How does an antibody grip a surface where acids, bases and greasy side chains sit close together? That is the problem posed by this site on At4g17700, an uncharacterized protein from Arabidopsis thaliana. Covering nonpolar groups is favorable, but any charge buried with them loses water and needs a partner.

The target sequence is: MEEYEFLVRVREAGGFDIEHLMDTKPSSCVIGCREFDNNDDYNAHIVLFARMGIHKYNMIQGTNLQLSCVEKYNYRSPRVYSAFYITLIAKDPDACNSLVTFQTRVVEEGFNMTKLSCNIARPKPGPQENAALPRHSVDLEPVDVFYKGSLPEWPPEDAFNDNI

The starting antibody Fv is: VH: EVQLVESGGGVVQPGRSLRLSCSASGFRFSEMAMSWVRQAPGKGLEWVAYIKYQGSNKYYADSVKGRFTISRDNSKNTLFLQMDSLRPEDTGVYFCARERDYEWFDYWGQGTPVTVSS VL: DIQMTQSPSSLSASVGDRVTITCRASQGIYSHLTWYQQTPGKAPKLLIYSASTLETGVPSRFSGSGSGTDYTFTISSLQPEDIATYYCQQYYRLPYTFGQGTKLQIT

Predicted starting complex, target first:
């Protein structure tokens, strides 16, 4: 399968649930699927991105969802940016600590400085829930946060525009 | 500073050829996909052709397929559009634009005018 | 090919007005949509990508929303420098296609 045709199929699937496509992935494809593992080199970044998505959703919807764990993530890393499609479990304290499967897309941009944006943050849609669920709206402001390779931390409010 | 500068436009008769160039600076040209997009006078935008970073994977709009050839020279940071068998409907301003691997155009050149008329 | 239908074709509004432009795709494009601004005699400028993500340096009065086939571009408080033609474009699949444009003028 040509790389472009595979990308279109990933886009049709929405980017989060693509395991069924991976047996047709071209060898040169820049798309990957990962089960989340706390020993993964990316674990701190992925947890940070998961928290960003939940925070954005909470601010817009007036909720108090809390990250319980990250389940999996898919990424697409062409040369100048990386997009992460993260599936996580959130806990809702206001609904008797019920668990919600949650989806967020976070993009990391820049050659010398990291710029982060979140453009999808939502409970995972079911067939009947898609019509009622709010869409993502305004991006978070760009954040210039440098990770020290330890446990994830909430990024500061202070963000650099542009260059960065 | 990112710059894209198109050149090679002009006035030609139908059936003739033109070669457009787009000179790039201020970014790693060899790591970006590129497209040509045109705009007829007083009209909207029409995508024309796409080329991937290393000159692999080329795609064309049906209206130009077989007549236009996109190419690039990464050692000279230059994108090209060879336009053969030109028709009056090819008239317009031609922009080069950079993109991130089948995605949006984050920077555009200022364009070069092409007029095909008898 | 995916057709993009933009509405309205032209629009006049006063400074400070809320302006809304819609874009409809002939099939689902999964939020793979951009909005460009083109001032007369100049190249298009990217404002919004992924349907709702503002490009760096774009004023916060610009916003985008939508999903599936129906997308909306909004200027919350129109400014004099916003006089331009606005285009939506899908990048879900080749050939990339643009809406026909919306010419915005200030009264």
């Amino acid at each position: 399968m040509e790389e472009y045709e595979f990308l279109v199929r990933v886009r049709e699937a929405g980017g989060f649930d693509i395991e069924h496509l991976m047996d047709t992935k071209p060898s040169s494809c820049v798309i990957g699927c990962r089960e989340f593992d706390n020993n993964d080199d990316y674990n701190a970044h992925i947890v940070l991105f998961a928290r960003m998505g939940i925070h954005k959703y909470n601010m817009i919807q007036g909720t108090n969802l809390q990250l319980s764990c990250v389940e999996k993530y898919n990424y697409r890393s062409p040369r100048v940016y990386s997009a992460f499609y993260i599936t996580l479990i959130a806990k809702d304290p206001d609904a008797c600590n019920s668990l919600v499967t949650f989806q967020t897309r976070v993009v990391e941009e820049g050659f010398n400085m990291t710029k982060l944006s979140c453009n999808i943050a939502r409970p995972k849609p079911g067939p009947q829930e898609n019509a009622a669920l709010p869409r993502h709206s305004v991006d978070l402001e760009p954040v210039d946060v440098f990770y020290k390779g330890s446990l994830p931390e909430w990024p500061p409010e202070d963000a650099f525009n542009d260059n960065i | 500073e990112v710059q894209l500068v198109e050149s090679g436009g002009g006035v030609v008769q139908p059936g003739r050829s033109l070669r457009l160039s787009c000179s790039a600076s201020g970014f790693r040209f060899s790591e970006m996909a590129m497209s040509w997009v045109r705009q007829a006078p007083g009209k909207g935008l029409e995508w024309v052709a796409y080329i991937k970073y290393q000159g692999s994977n080329k795609y064309y709009a049906d209206s130009v397929k077989g007549r236009f050839t996109i190419s690039r020279d990464n050692s000279k940071n230059t994108l090209f559009l060879q336009m053969d068998s030109l028709r009056p409907e090819d008239t317009g301003v031609y922009f080069c634009a950079r993109e991130r691997d089948y995605e949006w155009f984050d920077y555009w050149g200022q364009g070069t005018p092409v007029t095909v008329s008898s | 090919d995916i057709q993009m239908t933009q509405s309205p074709s032209s629009l006049s509004a006063s400074v400070g007005d809320r302006v809304t432009i819609t874009c409809r795709a002939s099939q689902g494009i999964y939020s793979h949509l951009t909005w460009y601004q083109q001032t007369p005699g100049k190249a298009p400028k990217l404002l919004i990508y992924s349907a709702s993500t503002l490009e760096t340096g774009v004023p916060s009065r610009f916003s985008g929303s939508g999903s599936g086939t129906d997308y909306t571009f909004t200027i919350s408080s129109l400014q004099p420098e916003d006089i331009a033609t606005y285009y939506c474009q899908q990048y879900y699949r080749l050939p990339y296609t643009f809406g026909q444009g919306t010419k915005l003028q200030i009264t």

All structures and binding effects here are computed, and none is measured. H: and L: mark the binder's heavy and light chains, target residues have no prefix, and numbering runs sequentially along each chain. Each mutant is compared with the parent sequence, the best design so far.

H:Q54D: good idea or bad idea for binding? Neither, really: predicted binding holds steady. The CDR-H2 glutamine only grazes R79, in a target loop, and aspartate finds no lasting partner. The pose shifts, gaining a salt bridge from H:E31 to R79 but losing contacts such as L:Y30 against E12. These changes may cancel, and the edit is dropped.

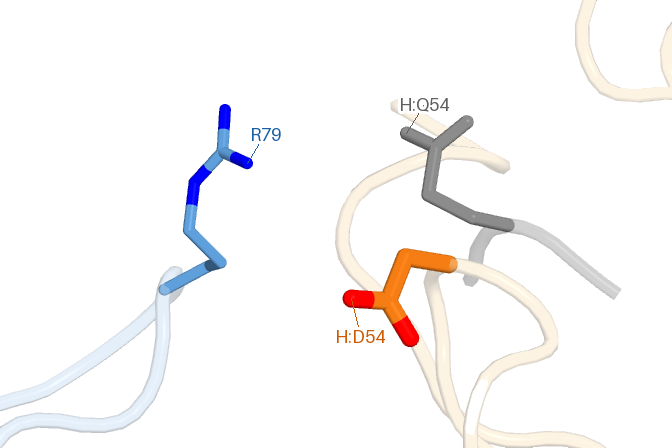
H:Q54D is shown near R79, with the old side chain gray, the new one orange and target residues blue. Each close-up shows one of several predicted models, with close polar atoms joined by dashes; the description keeps to bonds found in a majority of the models.

What's the likely effect of H:E31Q? A large predicted loss in binding. The CDR-H1 glutamate lies against R79, and the mutant cannot be placed reliably on the target. Glutamine keeps the shape but removes the charge, which suggests that an acid matters beside this arginine.

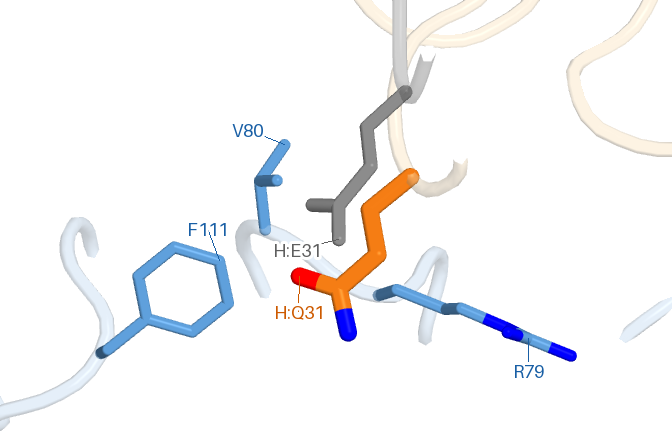
H:E31Q is shown with R79, V80 and F111.

Assuming H:Q54M were built, would it beat the parent sequence? Probably not; it is predicted to fall far short. Methionine replaces a polar group near R79 with a nonpolar one, and no dependable pose results. The glutamine's faint contact does not explain so large a loss.

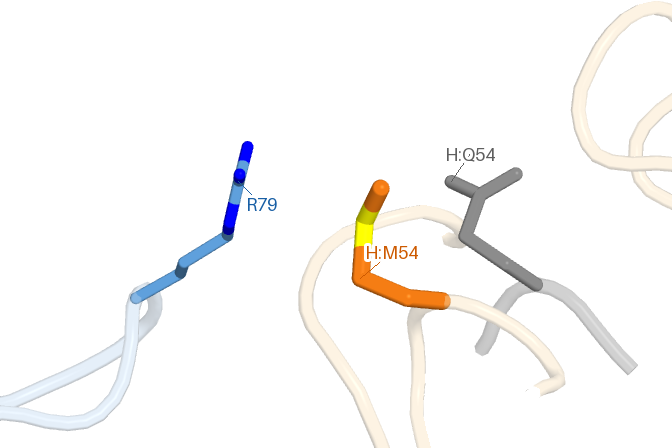
H:Q54M is shown beside R79.

Is H:Q54E a good idea or a bad one? A good one: predicted affinity rises slightly, and the edit joins the parent sequence. Where glutamine brushes R79, glutamate makes no persistent contact in this model. Longer-range attraction may help, with glutamate reaching closer than aspartate can.

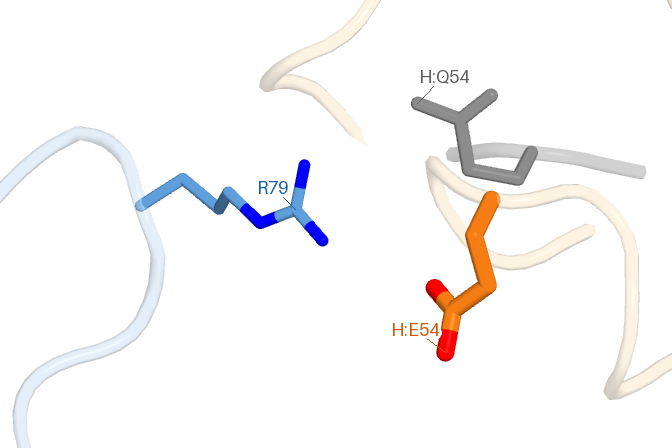
H:Q54E is shown beside R79.

What should we expect from H:S30Y + L:H32F? Likely no real change in computed binding. H:S30 hardly meets R79, whereas tyrosine makes a backbone hydrogen bond to it, and H:E54 gains a salt bridge there. In CDR-L1, phenylalanine keeps the histidine's packing against R11 but loses its hydrogen bond. Gains and losses plausibly balance, and neither edit is kept.

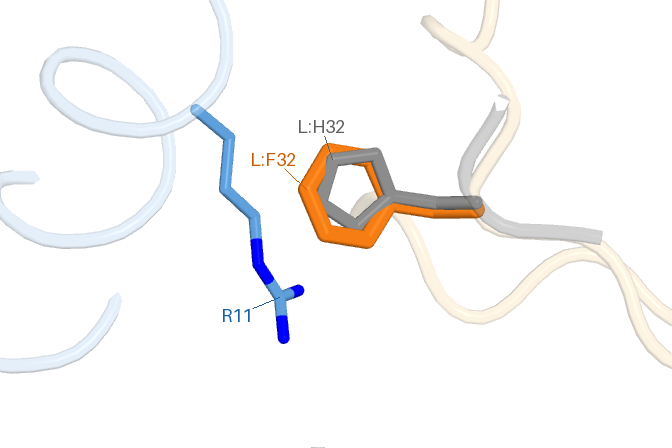
L:H32F is shown with R11.

Would H:Y102W + L:Y91Q outdo the parent sequence? Probably not; it is predicted to bind less well. H:Y102 in CDR-H3 rests against Y4 and L7 on the target helix, and both tyrosines make backbone hydrogen bonds with R11. The mutant has no trustworthy pose. Enlarging one ring and removing the other may spoil this fit, but neither edit can be blamed alone.

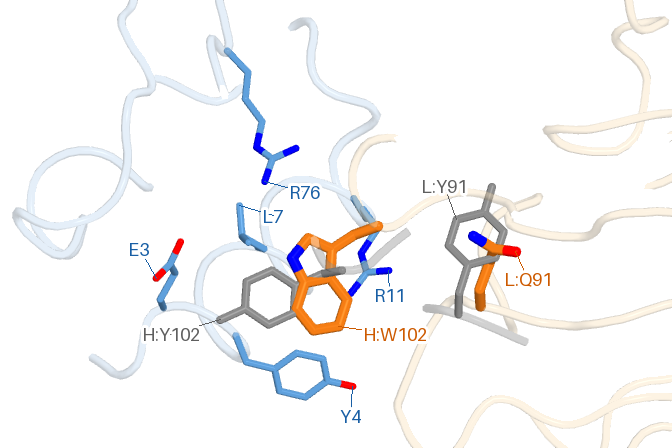
H:Y102W + L:Y91Q is shown with E3, Y4, L7, R11 and R76.

H:E103M: good or bad for binding? Bad; predicted binding drops sharply. This CDR-H3 glutamate forms a salt bridge with R76 and a hydrogen bond to Y81. Methionine is suited to neither, which probably explains the loss, although the mutant's placement is uncertain.

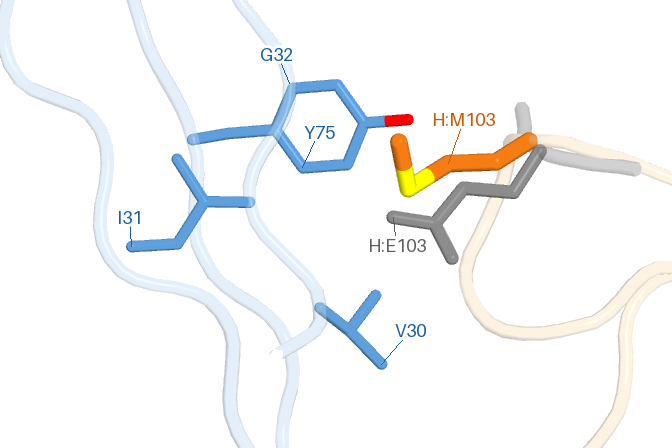
H:E103M is shown near V30, I31, G32 and Y75, with the old binder laid onto the new pose.

What is L:H32D likely to do? It greatly weakens predicted binding. An acid beside R11 looks attractive, but histidine already hydrogen-bonds to that arginine and lies against it. The mutant yields no convincing pose, perhaps because short aspartate cannot replace the ring's surface.

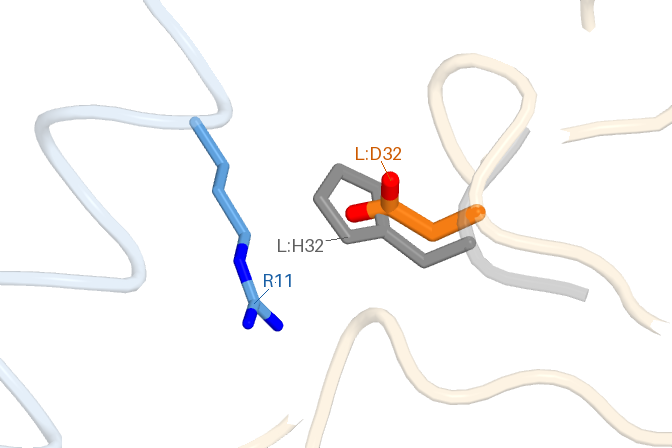
L:H32D is shown with R11.

If L:H32Y + L:R93N were made, would it beat the parent sequence? Most likely, yes, by a wide predicted margin, and both edits carry forward. Tyrosine lies against R11 without the histidine's hydrogen bond, while asparagine in CDR-L3 touches V8 as arginine does. Elsewhere, H:Y59 gains packing and a hydrogen bond with E2. A broader ring may cover R11 better, and removing a nearby positive charge may ease repulsion, but the two effects cannot be separated.

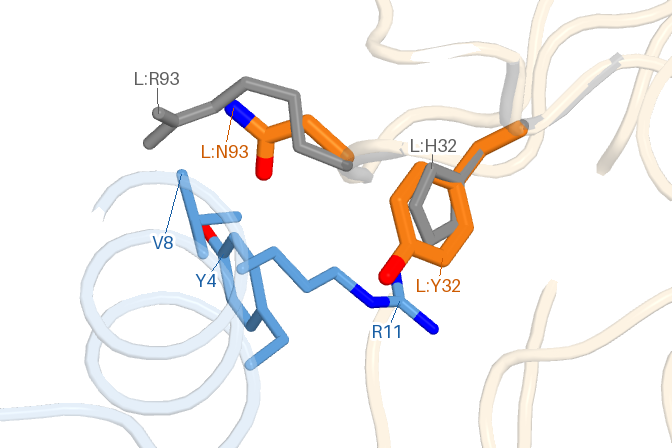
L:H32Y + L:R93N is shown with Y4, V8 and R11, with the old binder laid onto the new pose.

Is H:K52N good or bad for binding? Bad; modelled affinity falls steeply. The CDR-H2 lysine lies along E3, forms a salt bridge with it and hydrogen-bonds to the S28 backbone. No reliable pose emerges with asparagine, which presumably lacks the charge and reach needed here.

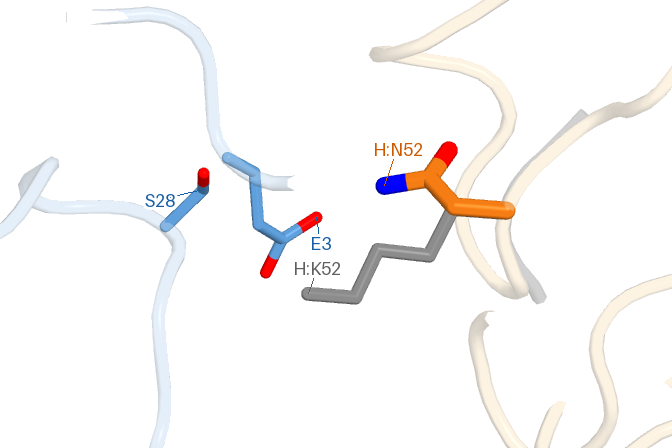
H:K52N is shown with E3 and S28.

What's the likely effect of H:E31D + H:M32W? A predicted gain in binding, so both edits enter the parent sequence. The partners stay the same: H:D31 meets R79 and H:W32 meets V80. Aspartate preserves the charge that glutamine removes, and tryptophan may cover the valine more fully, though neither edit is tested alone.

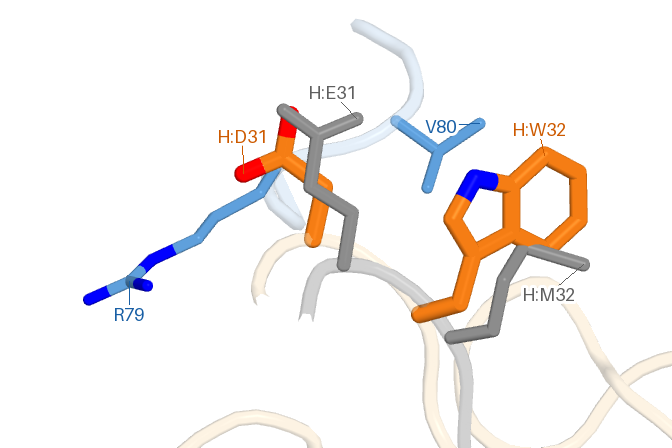
H:E31D + H:M32W is shown with R79 and V80.

Would H:D101L bind better than the parent sequence? Probably not; the prediction has it falling short. This CDR-H3 aspartate sits near the like charge of E3 but forms a salt bridge with R76. Leucine keeps the backbone hydrogen bond to R76 and the packing against P78, and loses the bridge. That pairing seems to be worth more than relief from repulsion.

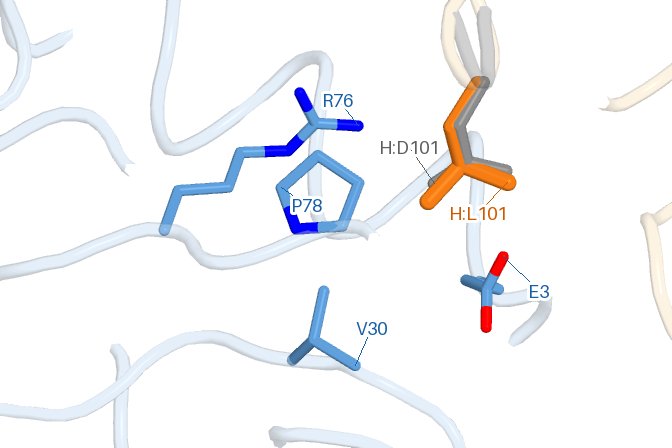
H:D101L is shown with E3, V30, R76 and P78, with the old binder laid onto the new pose.

H:W32I + H:Y59K: good idea or bad? Bad; predicted binding drops a long way. Isoleucine still touches V80. Lysine forms a salt bridge with E2, replacing the tyrosine's hydrogen bond to E2 and its packing against E2 and Y4. H:K52 and H:Y102 also lose contacts with E3. New charge pairs apparently cannot repay the loss of both aromatic surfaces, though each edit's share is unknown.

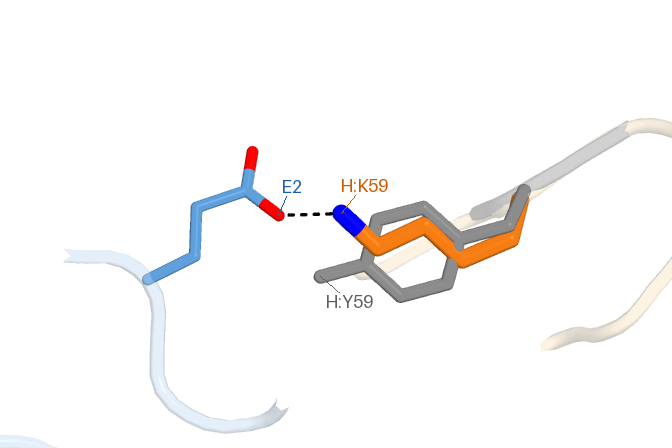
H:Y59K is shown with E2, with the old binder laid onto the new pose.

What is the likely result of H:E54D + L:N93M? A loss in predicted binding, so neither edit is kept. In the parent sequence, H:E54 now lies against R79 and forms a salt bridge, whereas aspartate holds no steady contact. Methionine touches V8 just as asparagine does. The shorter acid is a plausible cause, but methionine may contribute.

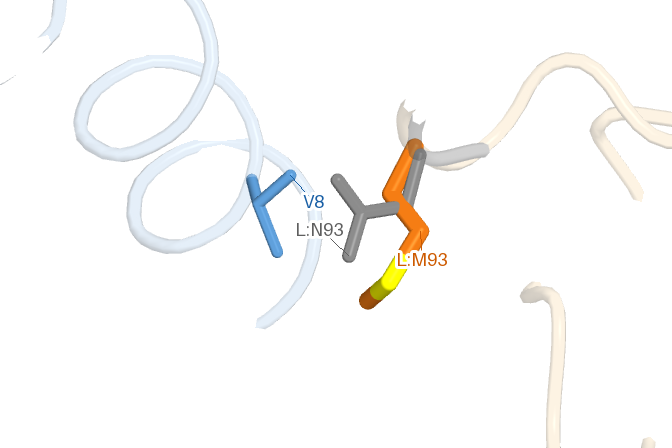
L:N93M is shown with V8, with the old binder laid onto the new pose.

The best design of the series carries H:E31D + H:M32W + H:Q54E + L:H32Y + L:R93N and is predicted, with a confident interface, to bind far better than the start.

Its sequence is: VH: EVQLVESGGGVVQPGRSLRLSCSASGFRFSDWAMSWVRQAPGKGLEWVAYIKYEGSNKYYADSVKGRFTISRDNSKNTLFLQMDSLRPEDTGVYFCARERDYEWFDYWGQGTPVTVSS VL: DIQMTQSPSSLSASVGDRVTITCRASQGIYSYLTWYQQTPGKAPKLLIYSASTLETGVPSRFSGSGSGTDYTFTISSLQPEDIATYYCQQYYNLPYTFGQGTKLQIT

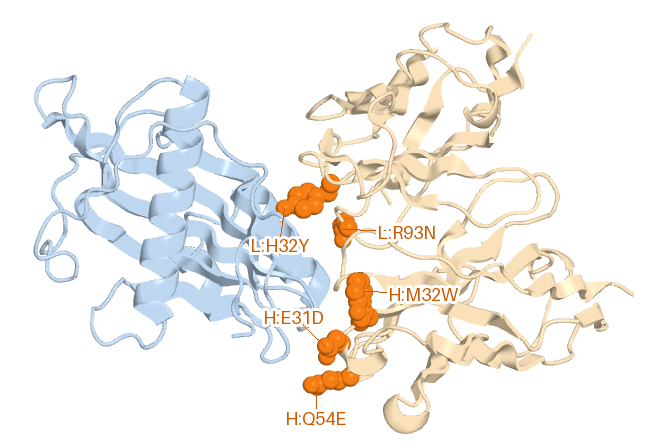
The final complex shows the target in pale blue and the binder in pale orange, with side chains that differ from the start as orange spheres.

What does this target want from a binder? The predictions favor charges matched locally: acids at H:31 and H:54 around R79, preferably glutamate at H:54, acids at H:101 and H:103 near R76 and Y81, and lysine at H:52 facing E3. H:R100 also pairs with E109, though no mutant tests it.

They also favor aromatic surfaces: H:W32 on V80, H:Y59 on E2 and Y4, H:Y102 on Y4 and L7, and L:Y32 on R11, with neutral L:N93 beside V8. These preferences rest mostly on paired edits and are less certain individually. The predictions argue against neutralizing the matched charges, placing methionine at H:54, or trading a well-packed ring for a charge simply because an opposite charge lies nearby.